The target was a phage holin from Thermodesulfobacteriota, possibly a single domain of the full protein. The binder was a 126-residue nanobody, numbered sequentially here rather than by an antibody scheme.

Target sequence: MNALKLMLSSMWGFVKPFARQFLTKAGPVLAKAAMEAVTVTATMHGSASHEKRDKAYDLIIDDLKQQGVAMGTDVSTSMVNAAIEVAVQNLKDK

Starting nanobody: QVQLVESGGGSVQAGGSLRLSCAASGNTFSTNAYGWFRQAPGKEREGVAALSSSGTIAYYADSVKGRFTVSLDNAKNTVYLQMNSLKPEDTALYYCAAYAGSLDYDGENGNEADYWGQGTQVTVSA

Predicted structure:
């Protein structure tokens, strides 16, 4: 199973209330953005975990915007935060 | 198993531009992210930018944000650092780095990169 499929399956428990949004283009785009944003922010020195999460959130939002995925319509703040937590766990398991 | 070779360094006057290149070879499939770092004489090495291995998400240090752009040419396996509006304080030895292993998110220190280039000198005169 590739990393994207694993990421999507891991997110399912957190995103069930938004299943329609998650099963469209938005789910895979969010999952990929979260994995990548968490990866690059993991390289930050001198930053607390919450500072890295805040930065990852901003990077995800920017990428979603460039990909045509709308906050509130296609994804929610809760979905983004869940994706961050799953991505953090997946980095550790690598 | 990843080799990184930087090029593009040199001397330029303040306000000028340079583009650094980092050619990656070997087993790049395992690479999670690339980083650019710099070290000025007598100072600690610092992170400048990081780029996801797909080339789509980038992070920048506050001191370079808006002036530097990191990018990836997938066909050439080459990471670029476009440096605009250069200042004397940008003078440093610049290193390309690659991250391939597990990354820890809980600590305050960043993760150590797994592979490093030899560095390319950038000198910005007033």
């Amino acid at each position: 199973m590739n990393a994207l499929k694993l990421m999507l399956s891991s997110m399912w428990g957190f995103v069930k209330p938004f299943a329609r949004q998650f099963l469209t283009k938005a789910g895979p785009v969010l999952a990929k953005a979260a994995m990548e944003a968490v990866t690059v922010t993991a390289t930050m020195h001198g930053s607390a975990s919450h500072e890295k999460r805040d930065k990852a959130y901003d990077l995800i939002i920017d990428d979603l915007k460039q990909q045509g995925v709308a906050m509130g319509t296609d994804v929610s703040t809760s979905m983004v935060n869940a994706a961050i937590e799953v991505a953090v766990q997946n980095l550790k398991d690598k | 198993q990843v080799q990184l070779v930087e090029s593009g360094g040199g001397s330029v006057q303040a306000g000028g531009s340079l583009r650094l290149s980092c050619a990656a070879s070997g087993n790049t499939f395992s690479t999670n992210a690339y980083g650019w770092f710099r070290q000025a004489p007598g100072k600690e090495r610092e992170g400048v930018a990081a780029l996801s291995s797909s080339g789509t998400i980038a992070y920048y240090a506050d001191s370079v944000k808006g002036r530097f752009t990191v990018s990836l040419d997938n066909a050439k396996n080459t990471v670029y650092l476009q440096m605009n509006s250069l200042k004397p304080e940008d003078t440093a030895l610049y290193y390309c780095a690659a991250y391939a292993g597990s990354l820890d998110y809980d600590g305050e220190n960043g993760n150590e990169a797994d592979y490093w280039g030899q560095g390319t000198q950038v000198t910005v005169s007033a």

The site on the holin comprised helical surfaces between Lys32 and Gln67, an intervening loop from Met44 to Gly46, and the C-terminal stretch from Val88 to Lys94. All structures and binding outcomes were computed, and none was measured. Each mutant was made from, and compared with, the best design so far, called the parent.

## Mutant 1: positions 33 and 59

The mutant p.Ala33Leu + p.Tyr59Gln was a far poorer predicted binder than the starting design. In the parent, Ala33 of CDR1 only grazed target Thr39, while Tyr59 of CDR2 lay against target Met44 and Lys55. Leucine may have crowded the interface, or glutamine may have covered less of it, but no reliable complex emerged to distinguish these possibilities.

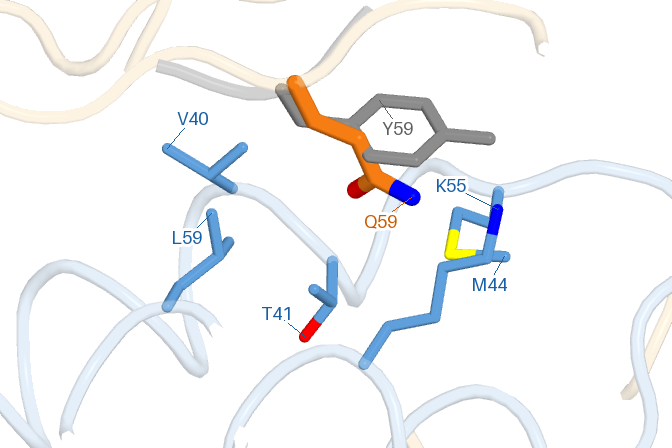
The p.Tyr59Gln site with target Val40, Met44 and Lys55, showing the old side chain in gray, the new one in orange and target residues in blue. In every panel, a dashed line is a polar contact in that particular model; the text goes by what most predictions agree on, which may be fewer bonds.

## Mutant 2: positions 59 and 108

Binding was predicted to weaken sharply with p.Tyr59Phe + p.Glu108Arg, and the mutant could not be placed with confidence. Phenylalanine retained the ring at position 59, and Glu108 of CDR3 had bonded to target Gly46 and Ser47 through its backbone. Neither substitution obviously removed a contact, so the loss was unexplained.

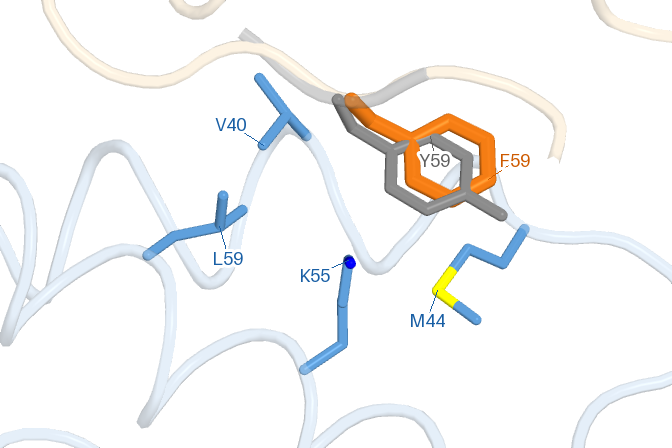
The p.Tyr59Phe mutation laid onto the parent's pose, near target Met44 and Lys55.

## Mutant 3: positions 57 and 106

With p.Ile57Asn + p.Asp106Tyr, the nanobody came out far behind in the prediction, lacking a dependable pose. Ile57 of CDR2 had nestled among target Ala33, Glu36, Ala37, Leu59 and Asp63, a partly nonpolar patch probably ill suited to an amide. Tyrosine also removed the charge with which Asp106 of CDR3 had paired with target Lys92.

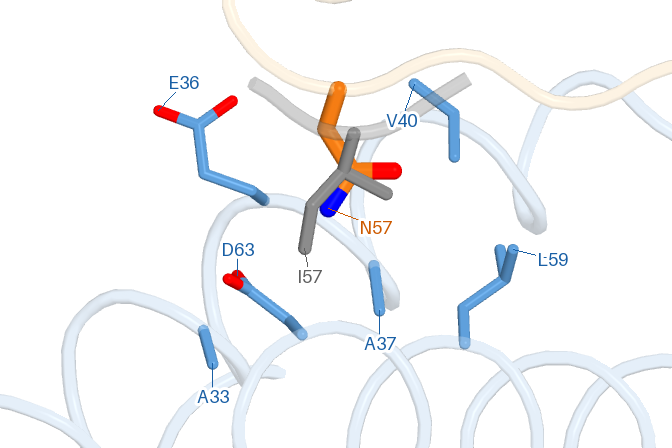
The p.Ile57Asn site with target Ala33, Ala37 and Leu59.

## Mutant 4: positions 54 and 110

The pair p.Ser54Gly + p.Gly110Thr was predicted to bind much more weakly, with no well-defined complex. Glycine lacked the hydroxyl that Ser54 of CDR2 had offered to target Glu36. Gly110 of CDR3 had made backbone hydrogen bonds with target Met44 and His45, an approach that branched threonine might have obstructed.

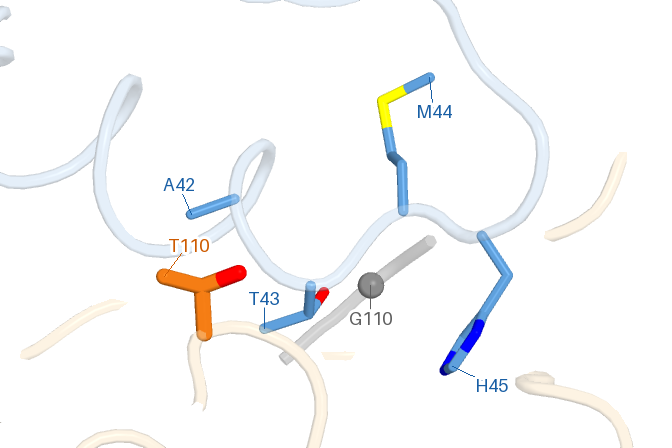
The p.Gly110Thr mutation laid onto the parent's pose, beside target Met44 and His45.

## Mutant 5: positions 99 and 102

Combining p.Tyr99Phe + p.Ser102Gly gave a much poorer predicted binder of uncertain placement. Within CDR3, Tyr99 had rested on target Thr43, and Ser102 had hydrogen-bonded to the backbone of target Lys94. Each mutation removed a hydroxyl, and glycine may have loosened the loop, but the contacts did not account for so large a decline.

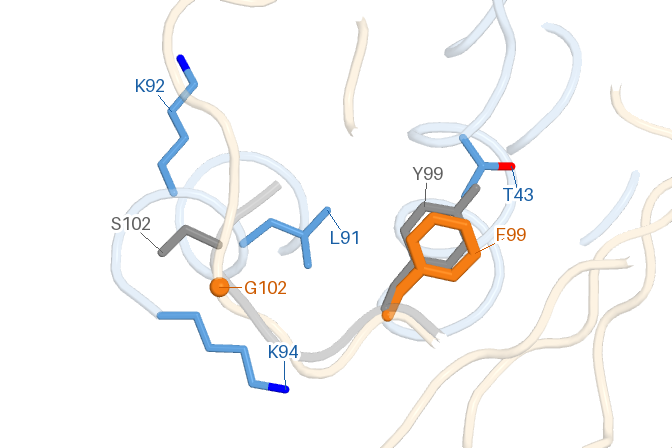
The p.Tyr99Phe + p.Ser102Gly mutations laid onto the parent's pose, near target Thr43 and Lys94.

## Mutant 6: positions 110 and 111

The mutations p.Gly110Glu + p.Asn111Arg were predicted to weaken binding greatly. Gly110 had lain along the target's loop, and its CDR3 neighbor Asn111 had hydrogen-bonded to the backbone of target Ala42. Long, charged side chains may not have fitted so close to the target's main chain, although no trustworthy pose was available to check.

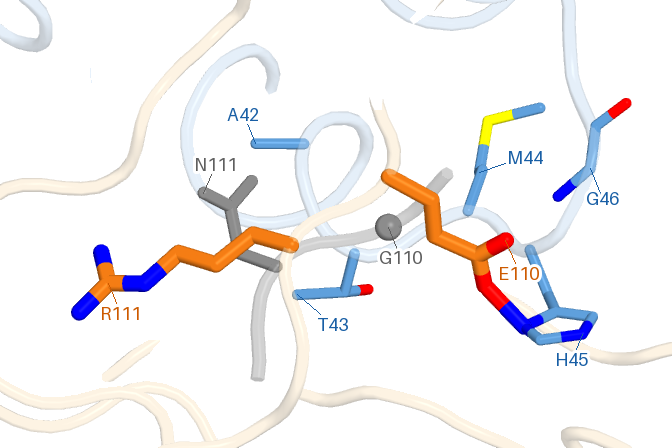
The p.Gly110Glu + p.Asn111Arg sites with target Ala42, Met44 and His45.

## Mutant 7: positions 57 and 58

In the prediction, p.Ile57Tyr + p.Ala58Phe fell far behind the parent and found no convincing orientation. Ile57 had fitted against the target's helices, while Ala58 had only brushed target Leu59. Adjacent aromatic rings may have been too bulky for this part of CDR2.

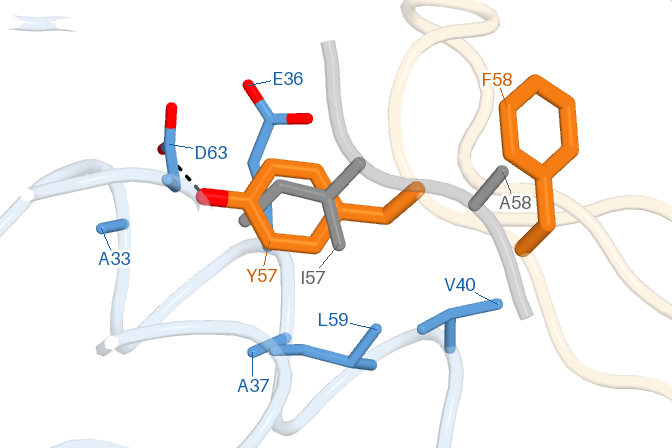
The p.Ile57Tyr + p.Ala58Phe sites with target Glu36, Leu59 and Asp63.

## Mutant 8: positions 58 and 111

A far poorer predicted binder also resulted from p.Ala58Val + p.Asn111Gly, again without a reliable complex. Valine added bulk where alanine had scarcely reached target Leu59, and glycine removed the amide that had engaged the backbone of target Ala42. Either change could have been responsible.

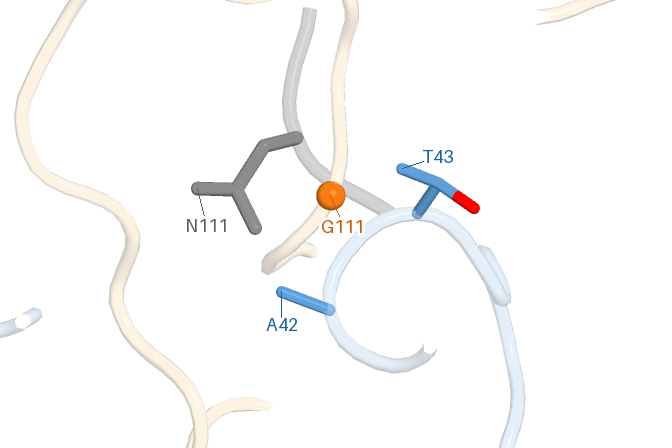
The p.Asn111Gly site with target Ala42 and Thr43.

## Mutant 9: positions 105 and 110

The mutant p.Tyr105Phe + p.Gly110Leu was predicted to bind far more weakly, and its pose was unresolved. Tyr105 of CDR3 had sat among target Val38, Thr41, Ala42, Lys52, Arg53 and Val88, hydrogen-bonding to Thr41 and the Lys52 backbone. Phenylalanine kept the ring without its polar tip, while leucine may have crowded the target's loop.

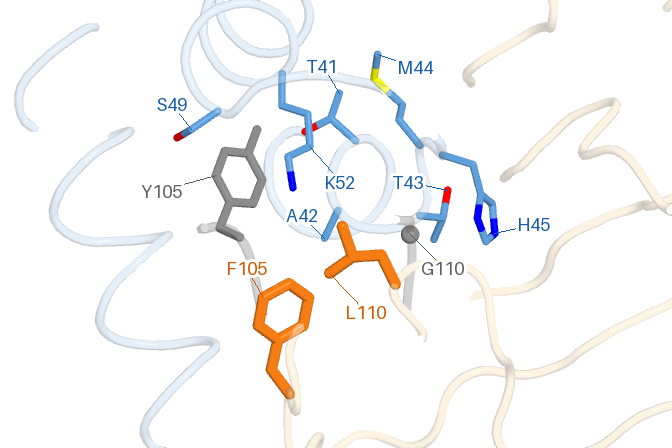
The p.Tyr105Phe + p.Gly110Leu mutations laid onto the parent's pose, near target Thr41, Met44, His45 and Lys52.

## Mutant 10: positions 105 and 108

Predicted binding weakened markedly with p.Tyr105Phe + p.Glu108Pro, which yielded no credible pose. The Tyr105 hydroxyl was again missing. Proline, being rigid and lacking an amide hydrogen, may also have disrupted the backbone pairing of position 108 with target Gly46 and Ser47.

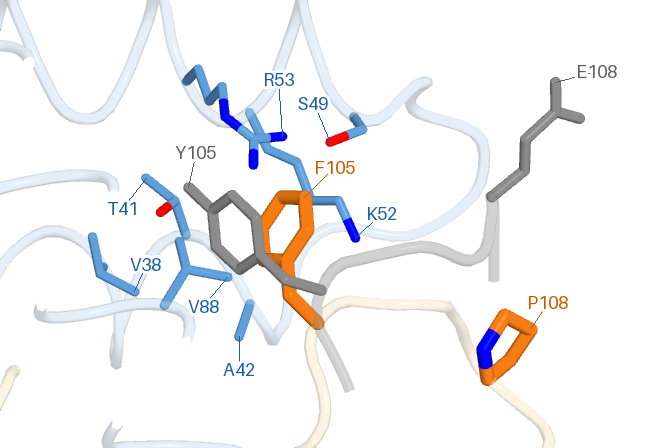
The p.Tyr105Phe + p.Glu108Pro mutations laid onto the parent's pose, near target Thr41, Ser49 and Lys52.

## Mutant 11: positions 57 and 59

The combination p.Ile57Pro + p.Tyr59Phe came out far behind in the prediction, its placement uncertain. Proline may have distorted CDR2 and withdrawn the packing on target Ala37 and Leu59. Phenylalanine at position 59 had now appeared in two much poorer mutants, but never alone.

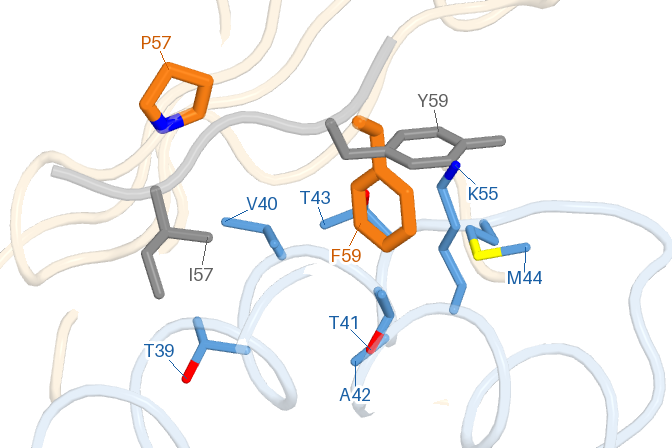
The p.Ile57Pro + p.Tyr59Phe mutations laid onto the parent's pose, near target Val40, Met44 and Lys55.

## Mutant 12: positions 102 and 107

Predicted binding was essentially unchanged by p.Ser102Phe + p.Gly107Gln. Phe102 exchanged the hydrogen bond to the target's Lys94 backbone for packing against target Lys92. In CDR3, Gln107 preserved glycine's backbone bond to target Lys52, and Glu108 gained contact with target Ala48. Gains and losses apparently balanced, and the starting design remained the parent.

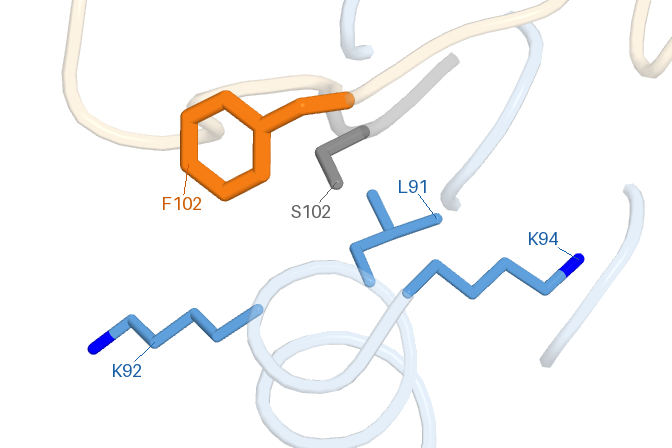
The p.Ser102Phe site with target Leu91, Lys92 and Lys94.

## Mutant 13: positions 54 and 105

The mutant p.Ser54Phe + p.Tyr105Met was a poorer predicted binder. Phe54 lost the hydrogen bond to target Glu36 and hardly reached that residue. Met105 kept most of tyrosine's packing, but lost contact with target Thr41 and the hydrogen bonds to target Lys52. Nonpolar packing apparently could not replace the polar interactions at one or both positions.

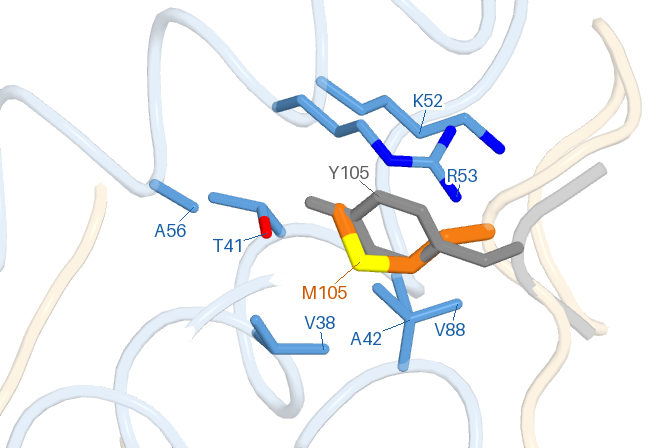
The p.Tyr105Met site with target Val38, Thr41, Lys52 and Val88.

## Mutant 14: positions 56 and 57

The mutations p.Thr56His + p.Ile57Met were predicted to strengthen binding, and this mutant became the parent. In CDR2, Thr56 had hydrogen-bonded to target Glu36, whereas His56 packed against both Glu36 and Asp63 and bonded to the latter. Flexible, nonpolar Met57 kept isoleucine's partners. Elsewhere, binder Ala50 and Ser102 gained packing on target Thr43 and Lys94, respectively, while Glu108 lost its bond to target Ser47. Histidine's longer reach was a plausible benefit, though it was not tested alone.

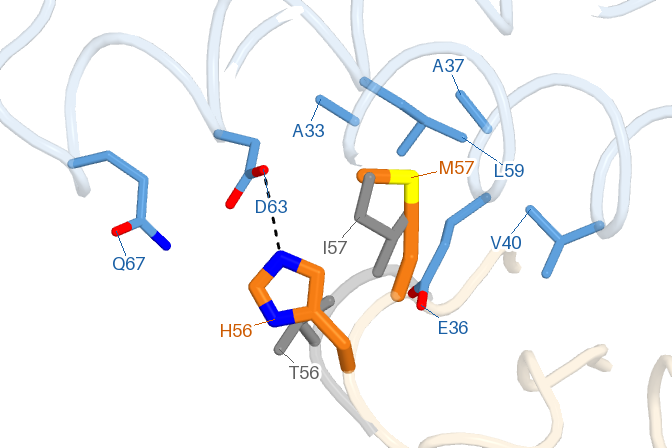
The p.Thr56His + p.Ile57Met sites with target Glu36, Leu59 and Asp63.

## Mutant 15: positions 57 and 106

Against the new parent, p.Met57Gln + p.Asp106Gly was predicted to bind much more weakly and had no secure pose. Glutamine resembled methionine in length but brought a polar end to the patch around target Ala37 and Leu59. Glycine eliminated the carboxylate of Asp106, which in this parent had hydrogen-bonded to target Ser49 and formed salt bridges with target Arg53 and Lys92.

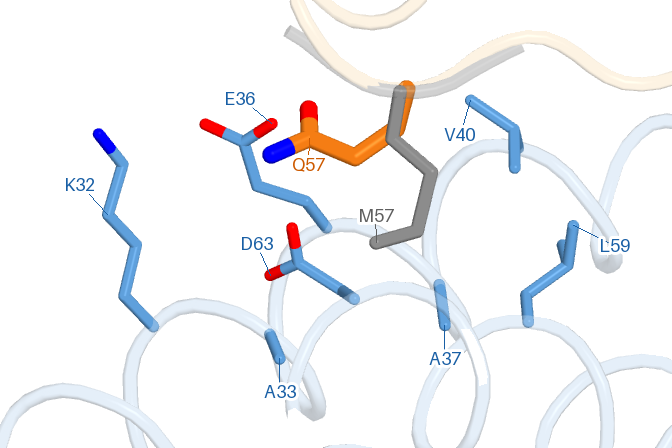
The p.Met57Gln mutation laid onto the parent's pose, near target Ala33, Ala37 and Leu59.

## Mutant 16: positions 103 and 108

With p.Leu103Met + p.Glu108Lys, the nanobody came out ahead in the prediction, and both mutations were carried forward. Met103 of CDR3 retained leucine's packing on target Ala42 and Leu91 and its backbone bond to Leu91. Glu108 had only skimmed target Gly46 to Ala48, whereas Lys108 restored the backbone pairing with Ser47. That bond may have helped, but the contacts gave lysine's charge no clear role.

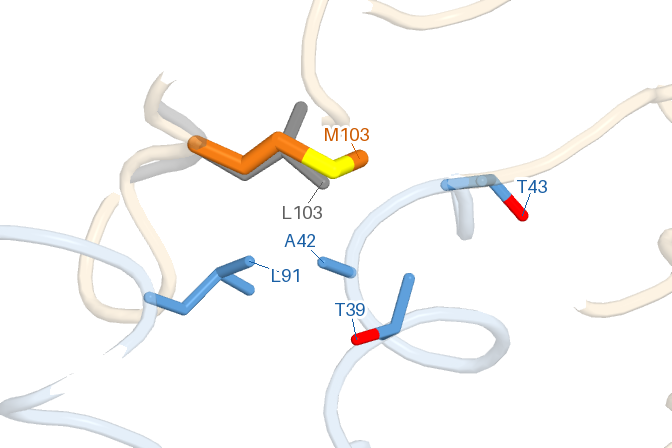
The p.Leu103Met site with target Ala42 and Leu91.

## Mutant 17: positions 56 and 59

The mutant p.His56Trp + p.Tyr59Arg was predicted to bind more tightly and replaced the parent. Trp56 kept histidine's packing on target Lys32, Glu36 and Asp63 and its bond to Asp63, while extending to Gln67. Arg59 retained tyrosine's packing on target Val40, Met44 and Lys55, added Thr41, and hydrogen-bonded to Thr43 and the Val40 backbone. Both side chains thus reached further, probably outweighing the lost packing of Ser52 on target Glu36 and of Met57 on target Ala33, and the lost bond from Gly107 to target Lys52. Met57 also gained contact with target Val40.

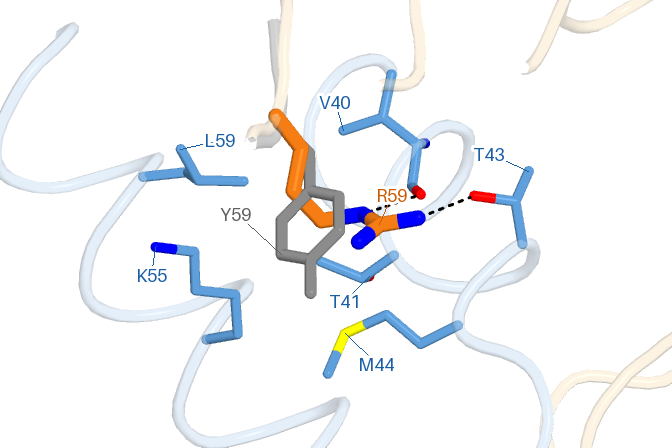
The p.Tyr59Arg site with target Val40, Thr43, Met44 and Lys55.

## What the target favored

The best design was mutant 17, carrying p.Thr56Trp + p.Ile57Met + p.Tyr59Arg + p.Leu103Met + p.Glu108Lys. It was a far better predicted binder than the start, with a confidently modeled interface.

Final nanobody: QVQLVESGGGSVQAGGSLRLSCAASGNTFSTNAYGWFRQAPGKEREGVAALSSSGWMARYADSVKGRFTVSLDNAKNTVYLQMNSLKPEDTALYYCAAYAGSMDYDGKNGNEADYWGQGTQVTVSA

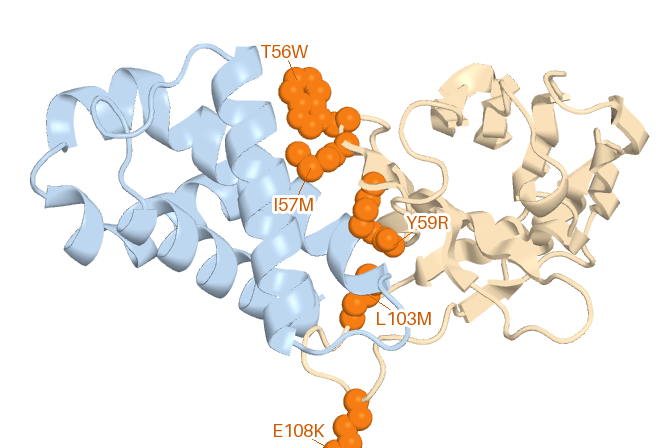
The final complex, with the target in pale blue, the binder in pale orange and side chains differing from the start as orange spheres.

Because mutations were tested in pairs, the preferences of individual positions remained inferences. In CDR2, the predictions favored serines at 52 and 54 bonding to target Glu36, and a large ring at 56 able to donate a hydrogen bond to target Asp63. Position 57 suited an aliphatic side chain against target Ala37 and Leu59, and position 59 suited arginine, which combined packing with bonds to target Val40 and Thr43.

In CDR3, the predictions favored methionine or leucine at 103 against target Leu91, and tyrosine at 105 for both packing and hydrogen bonding. They also favored retaining Asp106 opposite target Arg53, Tyr99 on target Thr43, and Asn111 at the backbone of target Ala42.

The changes to avoid, on these predictions, were amides, tyrosine or proline at 57, enlargement of Ala58 or Gly110, and loss of the Ser54 or Tyr105 hydroxyl, the Asp106 carboxylate or the Asn111 amide.